Substitutions in a minibinder against HoxO

A tryptophan flanked by two aspartates marks the site studied here on HoxO, a hydrogenase expression/formation protein from Cupriavidus necator. The binder is a helical protein of 63 residues. All structures and binding effects are predictions, not measurements, and may be mistaken.

Target sequence: MSTESAMFLAPIPTTDAVPPVIERLVEQHQAAWVDQDSIDDWLAGGGDCVLFIAGDPVRFPECVDVAVVLPELQRVFFNGFRIGVAKREREHEDVLANRFGTQRRPSLVFLRDGAYVSVIAGMRDWDEYVREVRRALAMPTSRPPSIGIPVISAAAGGSCH

Starting binder: MSRRRRSRGRAKRELIELFLERLRYYKERGRDLSRARKLLSILRKIMSDEEFEELLREVEKIR

Modelled complex:
């Protein structure tokens, strides 16, 4: 028996629950909850920051593994960056991800003095994390990438002179 | 001169408990354990040999 198109429209399972390991980032590792209303205050503290965009743990279960690694990564870099954890409620996570040009979950968005630096998407090997963080702490800020549209902008088109 | 503060033992126990929690989660749900393997390889690089051997002993108890 084949299922007609209704199965392709079924909602993707999600959860509102925050995994305990992610809650512990805020409760025990001095991370801050960040949403679209609080992010500018959080960024105003300055310096190097990492915004953790975890995603839905049902859809992106590796977000829990990233949460385990993140404090250890911070420690190896001598607390050289602050950690913010994006709230998922009321789509705050998507708003923040869009602001920094990030389509993937989980992601670690590196920021300096409120400006974009780079992103690490997905669960990575330890050597890769160390390499990417070292590079992020040393490289200049830039504009975040464009999201979802590989459109030749007026600035990038060959007809723009 | 203030000596370095000791919280490393507590932090290492926390990492062991977090890994065991992840392993039980995957086992109970019948999920691919490859994700646990990547996290384990990270822990091997950041824990001492003694601490990692303790982790492995605790993992065996879950079986």

Substitutions always refer to the binder, and each round starts from the running best.

1. R3E+L18Y+K38R ranks lower than the starting design, which remains the running best. Originally, binder Leu18 rests against target Val21 and Val68, binder Lys38 lies on target Met123, and binder Arg3 has no lasting contact. The variant cannot be placed reliably on the target. Tyrosine may be too bulky beside the valines, but its effect cannot be separated from the others.

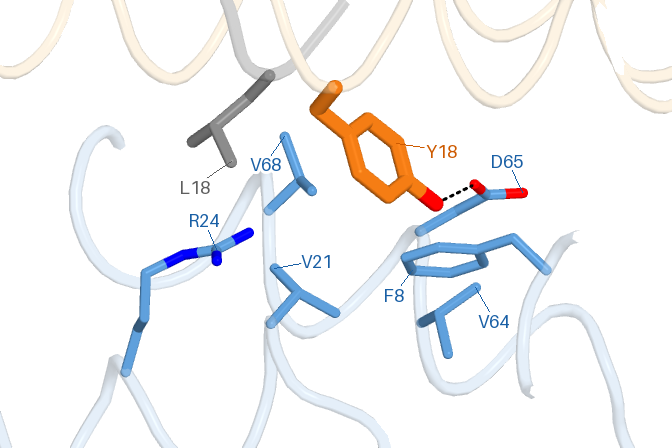
L18Y is shown with the old side chain in gray, the new one in orange, and target residues including Val21, Asp65 and Val68 in blue. Only one of the repeated predictions is pictured each time, with dashes for its possible hydrogen bonds; the text goes by what most predictions agree on, which may be fewer bonds.

2. R5N+L18H is predicted to bind better and becomes the running best. In the binder's first helix, His18 keeps the contact with target Val68, exchanges Val21 for Val64, and adds a hydrogen bond to Asp65. Binder Leu39 loses its contact with target Val68. Binder position 5 engages the target neither before nor after, so the likelier source of the gain is histidine, whose ring can both cover valines and bond to a carboxylate.

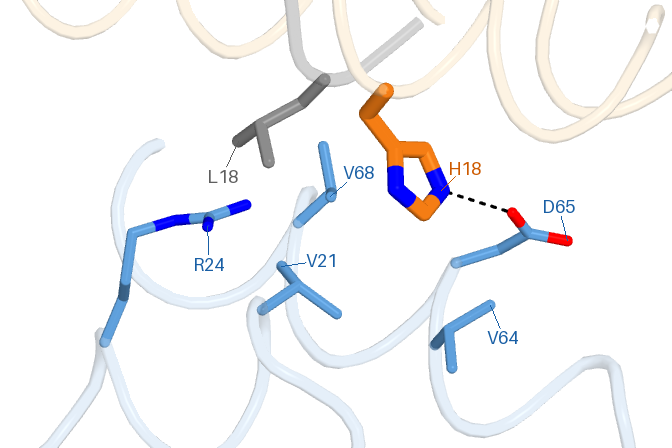
L18H is shown with target Val21, Val64, Asp65 and Val68.

3. With A11W+L15M, the modelled interaction gets weaker. Binder Trp11 reaches target His29 and Glu72, where alanine had no stable partner, and binder Met15 meets target Val68 as leucine did. However, the binder shifts. Despite new contacts elsewhere, including a salt bridge from its Arg29 to target Glu4, its His18 moves to target Val21 and loses Val64 and the Asp65 hydrogen bond. The large indole may push the helix out of place.

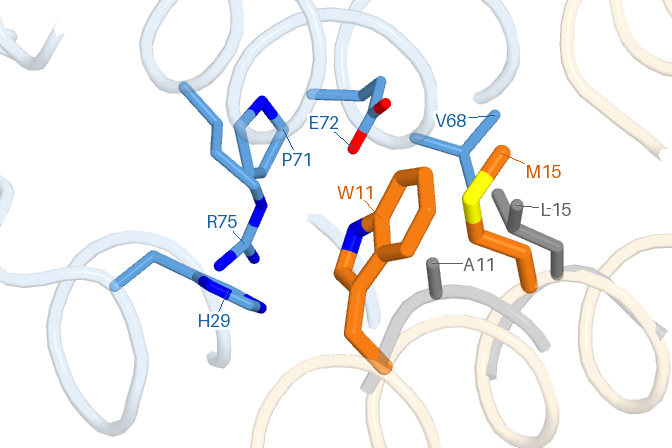
A11W+L15M is shown with target His29, Val68 and Glu72.

4. R8G+R10V+E14D ranks higher, and all three substitutions are carried forward. Neither binder arginine had a lasting contact, while Gly8 and Val10 just graze target Arg75 and His29, respectively. Binder Asp14 gives up the glutamate's salt bridge to target Arg24 and only brushes Arg24, His29 and Val68. These contacts do not explain the gain, though less positive charge near target Arg75 may help.

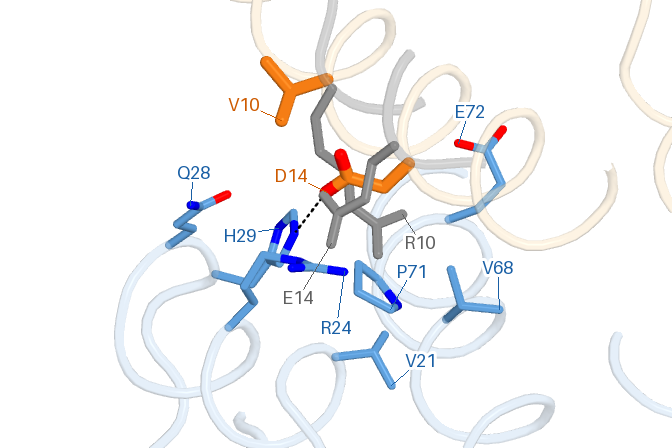
R10V+E14D is shown with target Arg24, Gln28, His29 and Val68.

5. K38Y+I42A is expected to be a much weaker binder. In the second helix of the running best, Lys38 hydrogen-bonds to the backbone of target Met123, and Ile42 sits against target Val69 and Trp126. No dependable pose emerges for the variant. Alanine removes most of a hydrophobic side chain and tyrosine replaces a flexible, charged one, so either could be responsible.

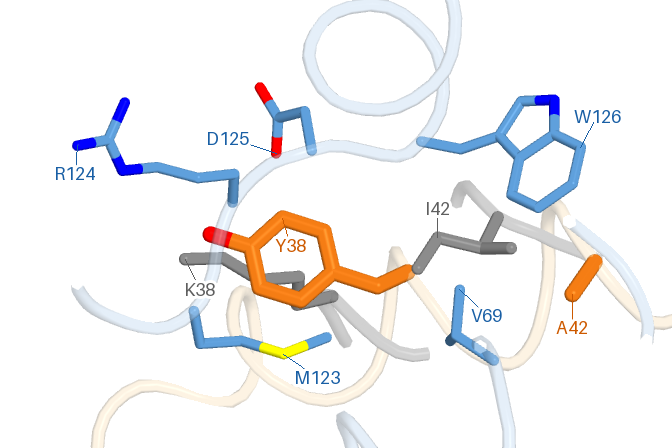
K38Y+I42A is shown with target Val69, Met123 and Trp126.

6. L39Y+I42Q+K45R ranks far lower. Beforehand, binder Leu39 touches target Asp65, while binder Ile42 and Lys45 both lie on target Trp126, with the lysine also pairing with target Asp127. The variant's placement is uncertain. A polar glutamine plausibly suits the tryptophan less well than isoleucine does, although the other substitutions may contribute.

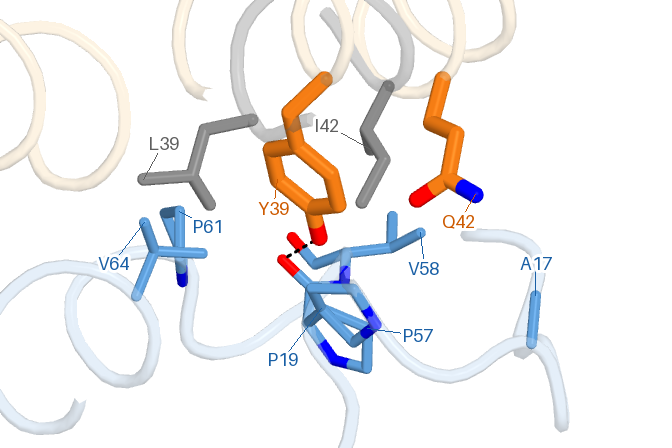
L39Y+I42Q is shown near target Pro57, Val58, Pro61 and Val64, with the old binder overlaid on the new pose.

7. R31Y+R35Q leaves the modelled interaction about unchanged and is not kept. Binder Arg35 lies on target Pro61, bonds to its backbone and forms a salt bridge with Asp65, whereas Gln35 merely skims target Met123. Binder loop position 31 has no stable contact in either form. The Arg35 contacts thus appear dispensable, unless a new hydrogen bond from binder Arg4 to target Gln28 offsets their loss.

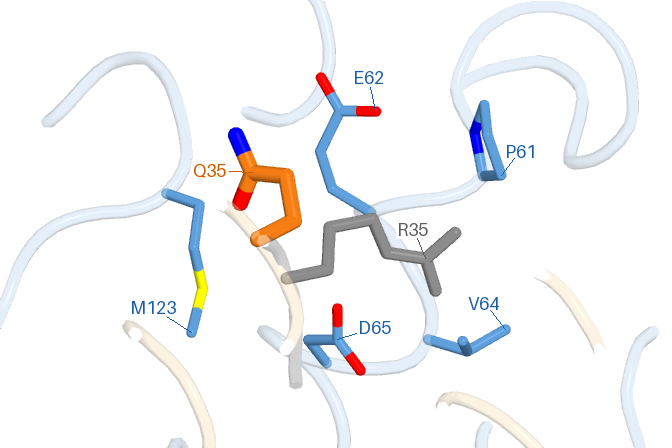
R35Q is shown with target Pro61, Asp65 and Met123.

8. K38D+I42L+I46Y is computed to be strongly unfavorable. It alters both binder isoleucines on target Trp126, including Ile46, which also meets target Glu72, and removes the lysine that bonds to the target's Met123 backbone. No trustworthy arrangement results. The new aspartate may be repelled by target Asp125, and leucine and tyrosine may fit the tryptophan poorly.

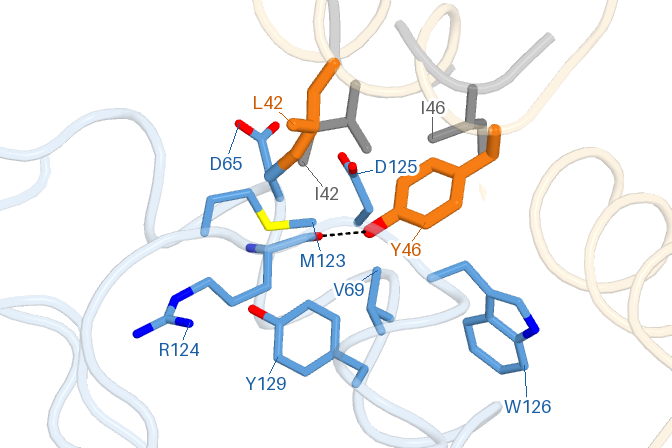
I42L+I46Y is shown near target Val69, Trp126 and Tyr129, with the old binder overlaid on the new pose.

9. H18K+L39K is predicted to bind much worse. Binder His18 and Leu39 both contact target Asp65, so lysines might seem complementary, yet the variant has no well-defined pose. Target Val64 and Val68 border that aspartate, and burying charged amines beside them probably costs more than an ion pair returns.

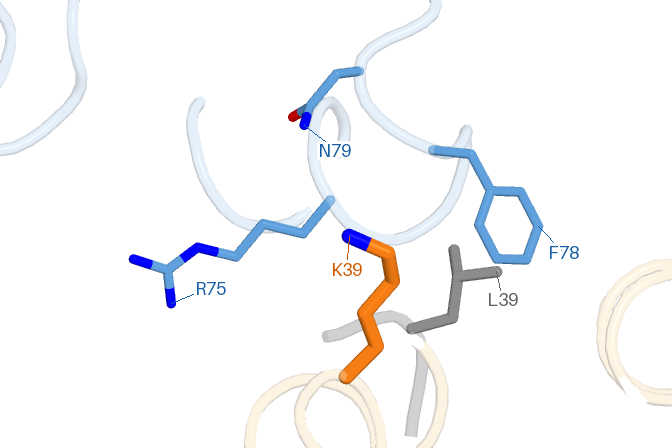
L39K is shown near target Arg75, Phe78 and Asn79, with the old binder overlaid on the new pose.

10. D14E+E60R ranks about level with the running best, which stays in place. Binder Glu14 only brushes target Arg24 and Gln28, a touch as light as the aspartate's, and its earlier salt bridge does not return. Position 60, in the binder's third helix, has no stable contact either way. Additions elsewhere, including a salt bridge from binder Arg35 to target Glu62, bring no net gain.

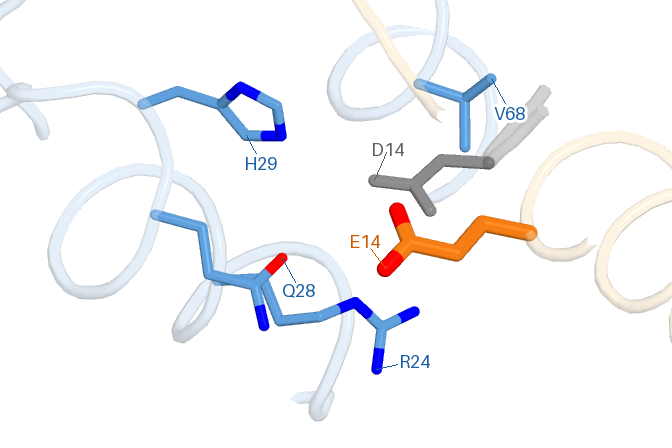
D14E is shown with target Arg24, Gln28 and His29.

11. The modelled interaction gets weaker with S7D+I46V. Binder Ile46 spans target Glu72 and Trp126, but valine, one carbon smaller, retains only the tryptophan. Binder position 7 has no lasting contact before or after. The reduced packing is therefore the likelier cause, and new hydrogen bonds from binder Arg4 and Gly8 do not appear to compensate.

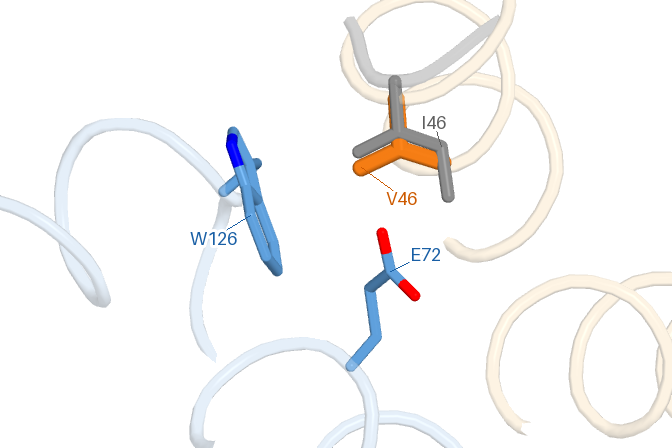
I46V is shown with target Glu72 and Trp126.

12. G8R+I46W ranks far lower. Binder Gly8 previously grazed target Arg75, and binder Ile46 fitted against target Glu72 and Trp126. The variant's contacts cannot be assigned with confidence. Tryptophan may overfill the isoleucine's space, and the restored arginine may repel target Arg75.

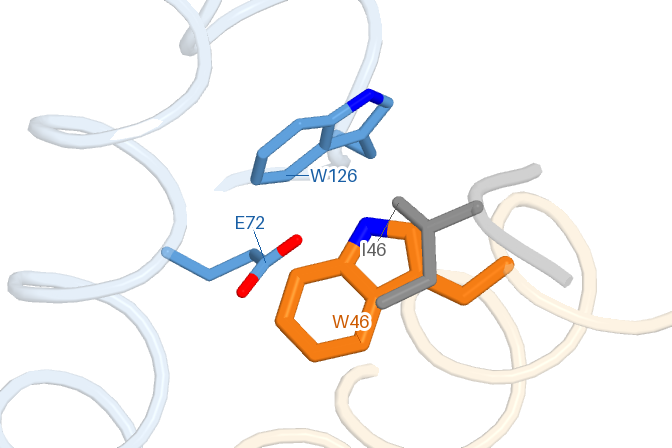
I46W is shown with target Glu72 and Trp126.

13. L15Y+K38E+I42S is expected to be a far weaker binder. The replaced residues span two binder helices: Leu15 meets target Val68, Lys38 the target's Met123 backbone, and Ile42 target Val69 and Trp126. With no reliable pose, the cause is uncertain, but the pattern resembles round 8, with an acid introduced near target Asp125 and binder Ile42 lost.

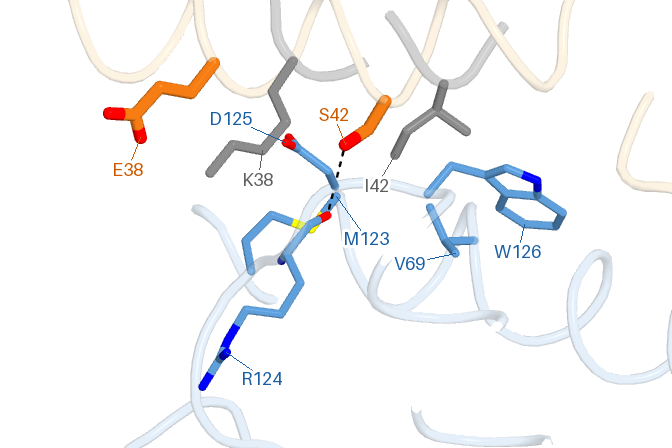
K38E+I42S is shown with target Val69, Met123, Asp125 and Trp126.

14. K12Y+H18T is computed to be highly unfavorable. Binder Lys12 only skims target Glu72, whereas binder His18 engages target Val64, Asp65 and Val68. The variant finds no convincing position on the target. Threonine is probably too short to reproduce the histidine's contacts, though a penalty from the tyrosine cannot be excluded.

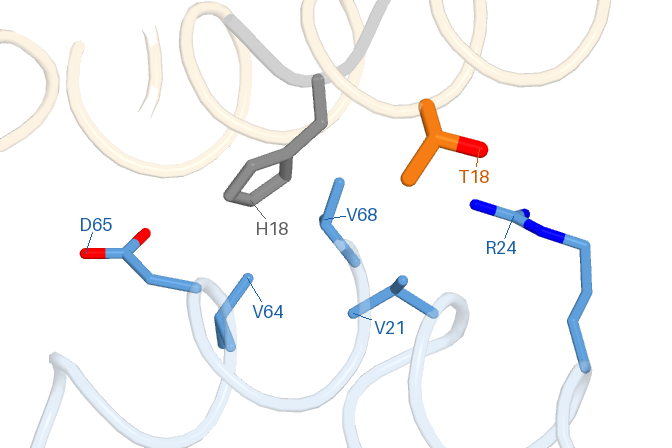
H18T is shown with target Val64, Asp65 and Val68.

15. R22Q+K38R is predicted to bind better and becomes the running best. Binder Gln22 hydrogen-bonds to target Asp65, which the arginine had only brushed. Binder Arg38 trades the lysine's backbone hydrogen bond for packing along target Met123 and Arg124 and a salt bridge to Asp125, plausibly through its longer reach. Binder Leu15 also gains target Val69. Either substitution may drive the improvement, which suggests that K38R was not the main liability in round 1.

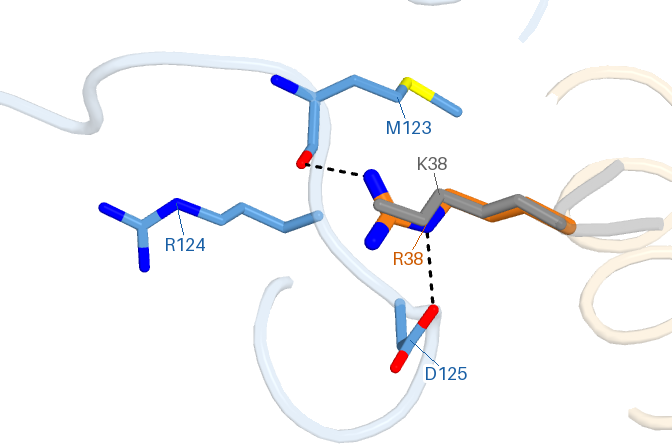
K38R is shown with target Met123, Arg124 and Asp125.

The best design overall comes from round 15. It carries R5N+R8G+R10V+E14D+L18H+R22Q+K38R, ranks far higher than the start, and has a confidently predicted interface.

Final binder: MSRRNRSGGVAKRDLIEHFLEQLRYYKERGRDLSRARRLLSILRKIMSDEEFEELLREVEKIR

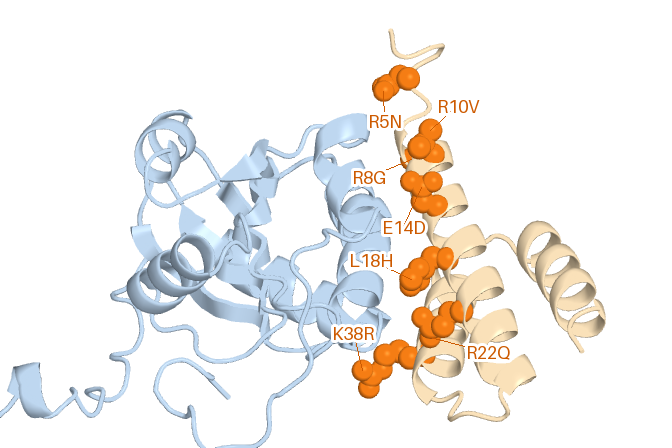
The final complex is shown with the target in pale blue, the binder in pale orange, and side chains that differ from the start as orange spheres.

The predictions favor a binder that covers two neighboring patches on HoxO. At target Val64, Asp65, Val68 and Val69, they favor hydrophobic packing combined with hydrogen bonding, supplied by binder Leu15, His18, Gln22 and Leu39. Histidine appears to suit position 18 best, as designs with leucine, tyrosine, lysine or threonine there all rank lower. At target Trp126, they favor medium-sized, branched hydrophobic side chains, namely binder Ile42 and Ile46, flanked by long cationic ones, with Arg38 pairing with target Asp125 and Lys45 with target Asp127.

The predictions disfavor acids at binder position 38, small or polar residues at 42, smaller or aromatic residues at 46, lysine or tyrosine at 39, and a bulky residue at 11. Binder positions 14, 31, 35 and 60 appear more tolerant. Because every round combines substitutions, each of these preferences is an inference.